The target is a DUF3775 domain-containing protein from Hyphomicrobiales.

Target sequence: MENTMTELAELGIATRKVCFILSKARQFDAKEGVTDPGSGSNAIDDGMVDVLEDDRSDPVEQELKSFIQDLDIDEQVDLVALAWLGRGDGAIGDWSRLQSDARYAHNTRTAAYLMGLPLLADYLAEGLSLFGESCEDFDAE

Starting binder: QSYRERMKRYIKRLYAYIDELEDLIREAKELLNSGEAEKNPEELAKILRNIERAAKYIRIKAKKMQ

The two are predicted to dock like this:
Amino acid sequence: MENTMTELAELGIATRKVCFILSKARQFDAKEGVTDPGSGSNAIDDGMVDVLEDDRSDPVEQELKSFIQDLDIDEQVDLVALAWLGRGDGAIGDWSRLQSDARYAHNTRTAAYLMGLPLLADYLAEGLSLFGESCEDFDAE
Amino acid sequence: QSYRERMKRYIKRLYAYIDELEDLIREAKELLNSGEAEKNPEELAKILRNIERAAKYIRIKAKKMQ
Repeated sequence: MENTMTELAELGIATRKVCFILSKARQFDAKEGVTDPGSGSNAIDDGMVDVLEDDRSDPVEQELKSFIQDLDIDEQVDLVALAWLGRGDGAIGDWSRLQSDARYAHNTRTAAYLMGLPLLADYLAEGLSLFGESCEDFDAE
Repeated sequence: QSYRERMKRYIKRLYAYIDELEDLIREAKELLNSGEAEKNPEELAKILRNIERAAKYIRIKAKKMQ
């Protein structure tokens, strides 16, 4: 019988790595959701220097992209499959199929693809929940 | 050109966001066509909620570019 299969093959990417990505995606989302950059901000702190570095030096975006790019291929595959699981593409029992789909589709643009998902953080949180995992302890710092 | 490079990345990101919205819509249609929406209506509700949330995210992202 499937007691080990009911554990549904462990994620090939450590939960702490997923939680780091999730945390950075939420920080990125919060930064994008702030509509008042000048609210309480100094023009000196924000305006002149940041214009030159805005797109390439966004530390949250660059950190997230670099982290995903540095994952090995199996981890990148599982990260994508986890996002698809959380999105609703299948139930937990479809994990092996989602992994195969993600491996077949895998390419060098995984970080760009994931950053193109508006709900990446929510997808990852839901996917972890279906594995019985959460990031509650990770967000402590 | 730094401005053109930033605008190209911005446009590319919006296209990616919209591509995800299209995928979500396709998933909703597949649930309806397969009959799974009748068996598991919560799955359709989840996808429809994700469509709503994704569209809101895209609108907010586009507004910040002004």

All structures and outcomes below come from computed predictions of the interface, and none from measurement.

## Round 1: K46R

With the starting binder as the reference, what does K46R, in its second helix, do?

Prediction: The mutation is predicted to boost binding. K46 rests against target E126 and forms a salt bridge with it. R46 gives up the bridge but hydrogen-bonds to the backbone of target L85 and G90 while lying against G86, E126 and L130. The binder shifts, bringing its E43 onto target A91 and moving its R53 from target L119 to E126. Arginine's broad tip has several hydrogen-bond donors, which probably suits the exposed backbone where this target helix ends. K46R joins the reference.

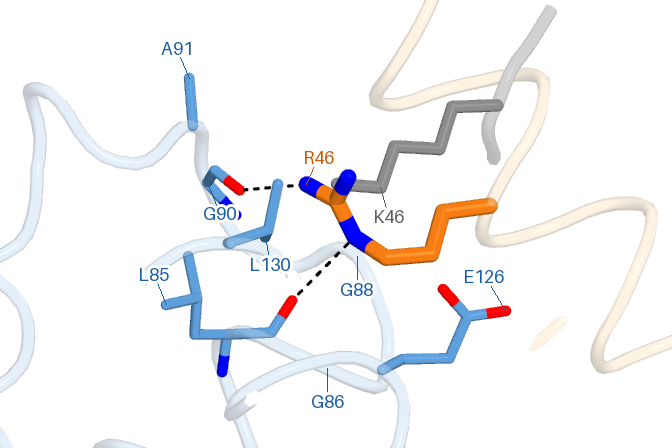
K46R, with the old side chain in gray, the new one in orange, and target residues including L85, G86, G90, E126 and L130 in blue. In every panel, a dashed line is a polar contact in that particular model; the text counts only contacts that most of the models share.

## Round 2: Q1M

Does Q1M, at the binder's N-terminus, make a difference?

Prediction: The variant ranks about the same. Neither glutamine nor methionine keeps a lasting contact with the target, so the added hydrophobic surface apparently finds no partner. The reference keeps Q1.

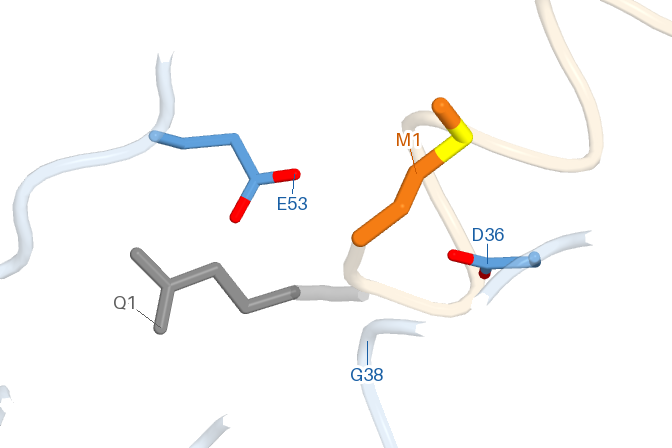
Q1M near target D36, G38 and E53, with the old binder overlaid on the new pose.

## Round 3: E27L

How does the binder fare when E27L replaces an acidic side chain in its first helix?

Prediction: It is predicted to bind more tightly. E27 forms a salt bridge with target R87, but also sits near the negative charge of target D89. L27 instead settles against G88 and D89 in the target's loop. Relief from charge repulsion plausibly outweighs the lost bridge, although this round alone cannot separate that effect from the new packing. E27L is carried forward alongside K46R.

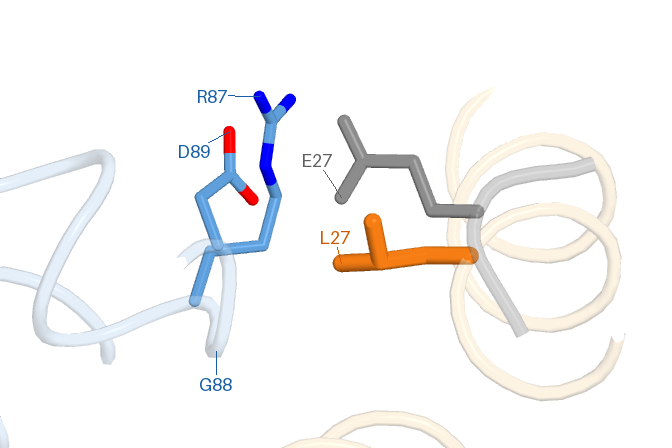
E27L beside target R87, G88 and D89.

## Round 4: K63Y

What follows from K63Y, which puts an aromatic ring near the end of the binder's second helix?

Prediction: The design ranks worse. Neither K63 nor Y63 engages the target consistently. Nearby, binder K61 loses its hydrogen bond to the backbone of target E32, but the contacts offer no clear explanation for the decline. K63 stays.

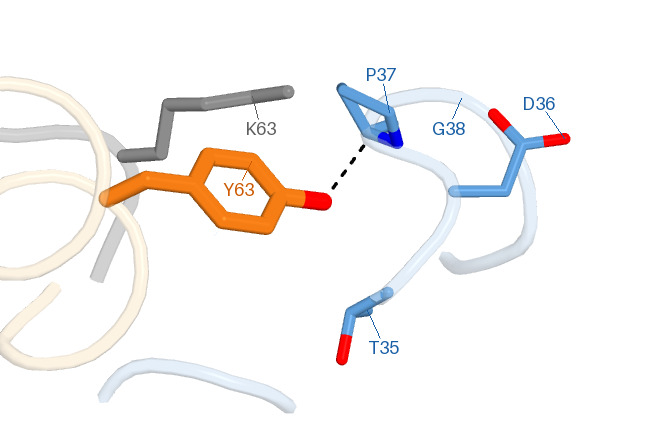
K63Y near target T35, D36, P37 and G38, with the old binder superimposed.

## Round 5: K64T

One position along, what is the effect of the shorter, branched side chain of K64T?

Prediction: This mutation is predicted to diminish binding. K64 lies against target G33, whereas T64 only grazes target E32, and the binder moves. Its R13 leaves target D29 and P118 for a salt bridge with E61, its Y17 trades target L119 for G116, and its E20 picks up target L117. The cost may come from this rearrangement of the first helix more than from the local contact. The reference is unchanged.

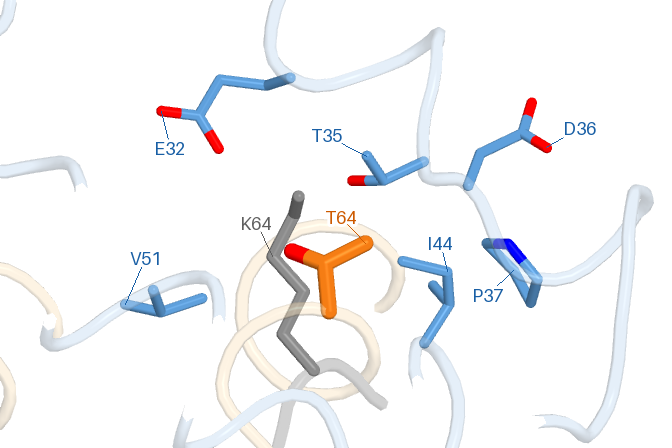
K64T in overlay, with target residues including E32, T35, D36 and P37.

## Round 6: Q1M

How does Q1M compare now that the reference contains L27?

Prediction: It is predicted to be harmless, with no benefit either. Position 1 has no stable target partner before or after. Binder K61 loses its hydrogen bond to the backbone of target E32 without penalty, which suggests that the same loss does not by itself explain round 4. Q1 is retained.

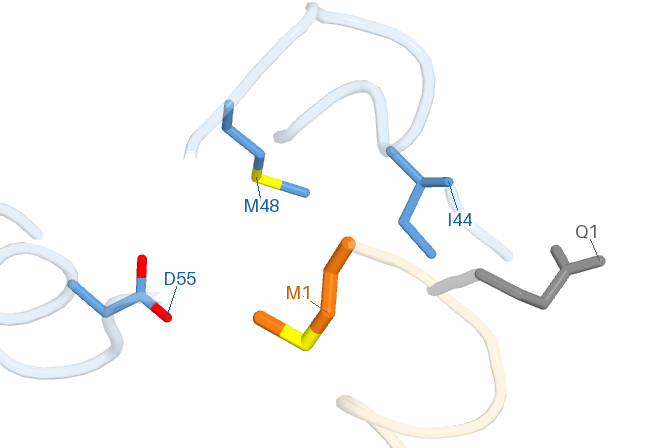
Q1M in overlay, with target I44, M48 and D55.

## Round 7: A54M

What happens when A54M lengthens a small side chain in the middle of the binder's second helix?

Prediction: The variant is predicted to bind more weakly. A54 sits against target L119, and M54 reaches both P118 and L119. In the altered pose, binder R53 meets target L119, binder Y57 meets target P118, and binder K61 forms a salt bridge with target E32. However, binder R13 loses target D29 and P118, and binder Y17 loses target L119, as in round 5. Alanine probably lets this target loop sit close, while methionine forces a less favorable fit despite its new contacts. A54 stays.

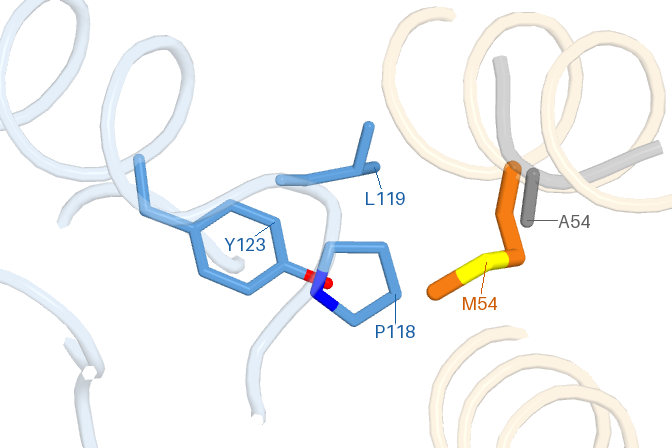
A54M beside target P118, L119 and Y123.

## Round 8: A16V

A16V adds two methyl groups in the binder's first helix. How does it rank?

Prediction: It ranks far worse. A16 only brushes target P118, while V16 presses on target G116 and the binder is displaced. Binder E20 and N50 gain packing with target L117 and L119, respectively, and binder R46 gains a hydrogen bond to the backbone of target G86. Once again, binder R13 parts from target D29 and P118, and binder Y17 from target L119. A likely reading is that branched valine, also a poorer helix former, does not fit where alanine does. The reference keeps A16.

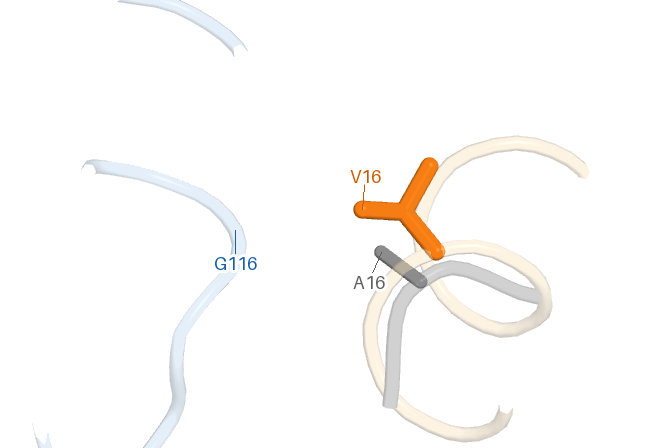
A16V beside target G116, with the old binder laid over the new pose.

## Round 9: E43Q

What does E43Q, an acid-to-amide swap early in the binder's second helix, do?

Prediction: The swap is predicted to be helpful. E43 contacts target G90 and A91 and hydrogen-bonds to the A91 backbone, but its charge lies close to target D94. Q43 stays against G90 and hydrogen-bonds to the backbone of target G88. Glutamine is similar in size, uncharged and able to donate a hydrogen bond, so it probably suits this acidic stretch better. E43Q joins K46R and E27L in the reference.

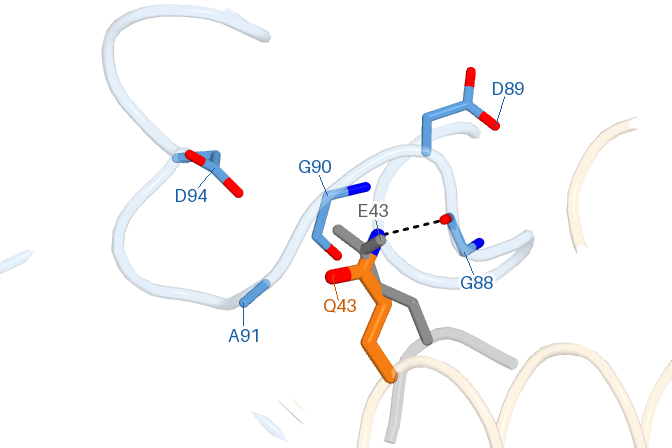
E43Q with target G88, D89, G90, A91 and D94.

## Round 10: K63H

How does K63H, near the binder's C-terminus, compare with the new reference?

Prediction: The two rank about level. Like lysine, histidine makes no persistent target contact here. Lysine therefore seems dispensable, and the contacts leave unexplained why tyrosine fares worse on the earlier reference. K63H is not adopted.

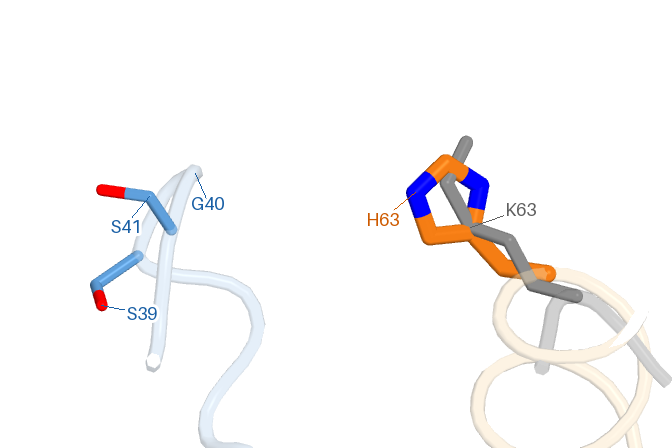
K63H with target S39, G40 and S41.

## Round 11: L24F

What is the result of L24F, which enlarges a hydrophobic side chain in the binder's first helix?

Prediction: The mutation is predicted to be harmful. L24 leans on target R87, whereas F24 lies against target L119 and Y123. Binder E20 loses its packing with target Y123 and binder L27 loses target R87 and D89, although binder N40 gains target A91. The rigid ring may crowd the space around Y123 and unsettle its neighbors. L24 remains.

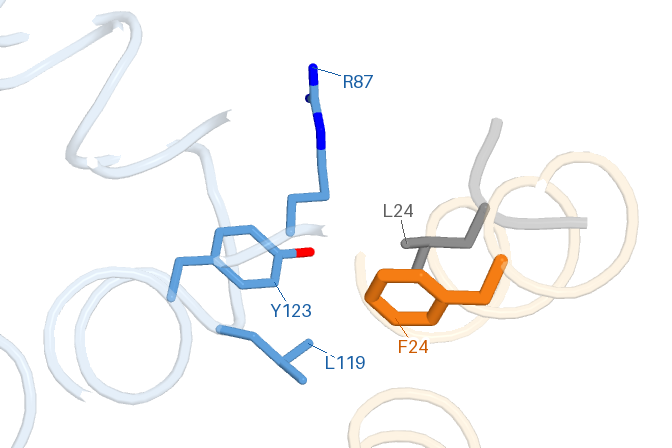
L24F among target R87, L119 and Y123.

## Round 12: L27N

Does it matter if L27N makes this first-helix position polar but leaves it uncharged?

Prediction: Predicted binding is essentially unchanged. L27 touches target R87, G88 and D89, while N27 only skims D89, and binder L24 also loses target R87. Since this packing can go at no evident cost, the gain in round 3 most likely comes from removing glutamate's charge. The reference keeps L27.

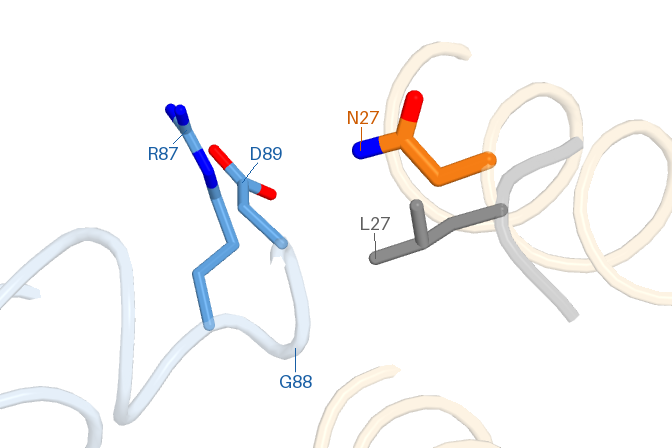
L27N beside target R87, G88 and D89.

## Round 13: K64G

What happens when K64G removes a side chain from the end of the binder's second helix?

Prediction: The ranking holds about steady. K64 lies along target G33 and V34, whereas G64 makes only a glancing contact with target P37. The pose changes and binder K61 loses its hydrogen bond to the backbone of target E32, so these peripheral contacts appear to contribute little. K64G is not carried forward.

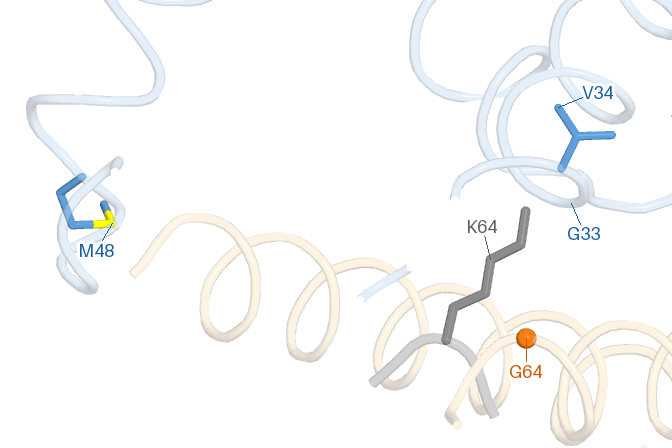
K64G with target G33, V34 and M48.

## Round 14: K64L

How does a hydrophobic replacement at the same site, K64L, fare?

Prediction: It is predicted to bind about as tightly as the reference. Lysine's packing against target G33 and V34 dwindles to a light touch on G33, and binder K61 again lets go of the target E32 backbone. Leucine seems to find no hydrophobic pocket here. K64 stays.

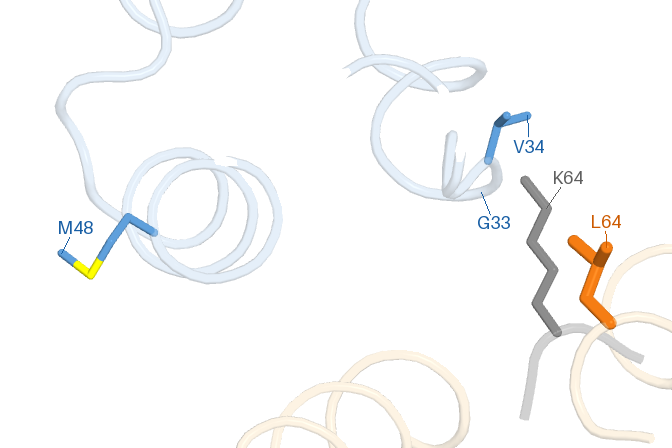
K64L with target G33, V34 and M48.

## Round 15: N40Y

What does N40Y do in the loop between the binder's helices?

Prediction: The mutation is predicted to be harmless but no help. N40 hardly reaches target A91, while Y40 rests against it, and binder L24 loses contact with target R87. A ring laid on a small loop residue may bury too little surface to matter, or the gain and loss may cancel. The reference retains N40.

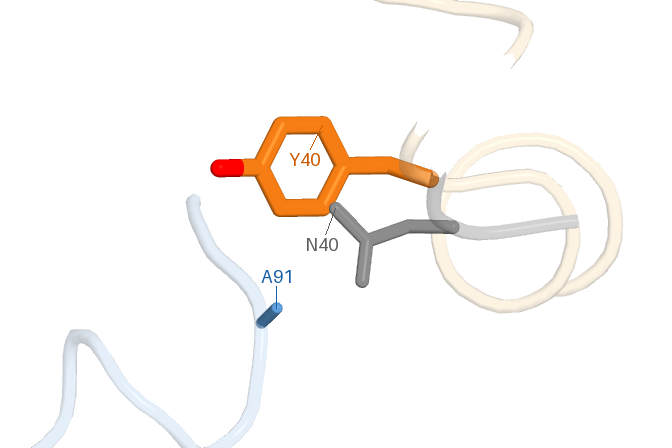
N40Y beside target A91.

## Round 16: R6Q

R6Q removes a positive charge early in the binder's first helix. What is the effect?

Prediction: The design ranks much as before. Neither R6 nor Q6 holds a contact with the target, which suggests that this charge lies outside the working interface. R6 is kept.

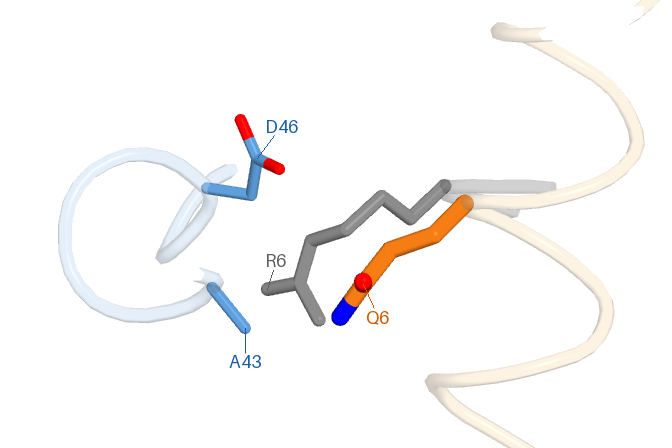
R6Q in overlay, with target A43 and D46.

## Round 17: K64N

What follows when K64N places a small amide at the end of the binder's second helix?

Prediction: Expected binding stays about the same. N64 replaces lysine's packing on target G33 and V34 with a hydrogen bond to the G33 backbone. With glycine, leucine and asparagine all tolerated, the decline in round 5 looks specific to threonine, its altered pose or that earlier reference. K64N is left out.

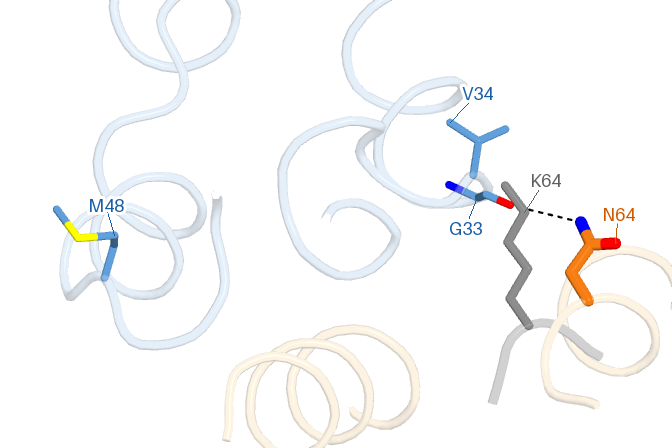
K64N with target G33, V34 and M48.

## Round 18: R13K

How does R13K, which exchanges one positive side chain for another in the binder's first helix, rank?

Prediction: It ranks about even with the reference. R13 forms a salt bridge with target D29 and lies against P118. K13 instead contacts target E32 and forms a salt bridge there. One acidic partner can apparently stand in for the other. The reference keeps R13.

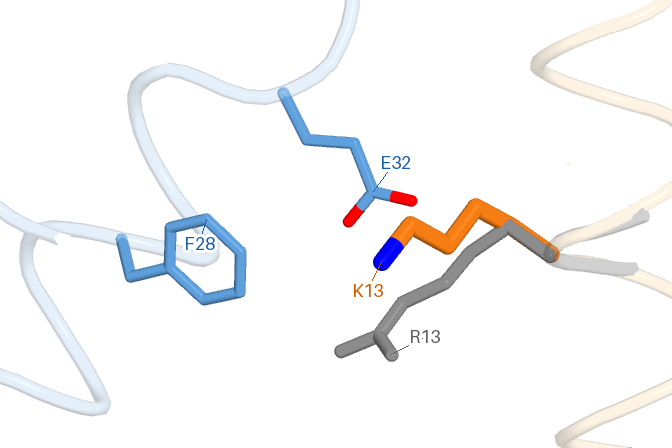
R13K near target F28 and E32, with the old binder superimposed.

## What the target wants

The best design overall is the reference from round 9, carrying E27L, E43Q and K46R. It ranks far better than the starting binder, and its interface is predicted with confidence.

Final binder: QSYRERMKRYIKRLYAYIDELEDLIRLAKELLNSGEAEKNPEQLARILRNIERAAKYIRIKAKKMQ

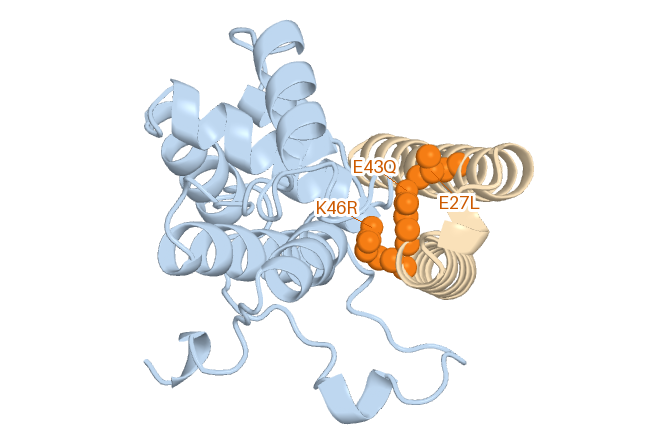
The final complex, with the target in pale blue, the binder in pale orange and the side chains changed by E27L, E43Q and K46R as orange spheres.

The predictions favor a binder that offers hydrogen bonds to the target backbone from L85 to G90 and keeps negative charge away from target D89 and D94. On the binder, this means arginine over lysine at 46, glutamine over glutamate at 43, and an uncharged residue at 27, where leucine and asparagine do equally well. Binder N50 also bonds to this backbone, while binder R49 and R53 form salt bridges with target E126, and R53 with D122 too, though these positions are not varied.

Around target P118, L119 and Y123, the modelled interface rests on binder Y17, E20, A54 and Y57, and the predictions favor a close fit without extra bulk. Alanine is preferred to methionine at binder position 54 and strongly preferred to valine at 16, and leucine is preferred to phenylalanine at 24. At binder position 13, either arginine or lysine finds an acidic partner on the target.

Binder positions 1, 6, 40, 63 and 64 offer no predicted gain with the residues tried, and K63Y and K64T are disfavored. The predictions argue most against added bulk that moves the binder's first helix out of its fit on target P118 and L119, even when the larger side chain makes new contacts of its own.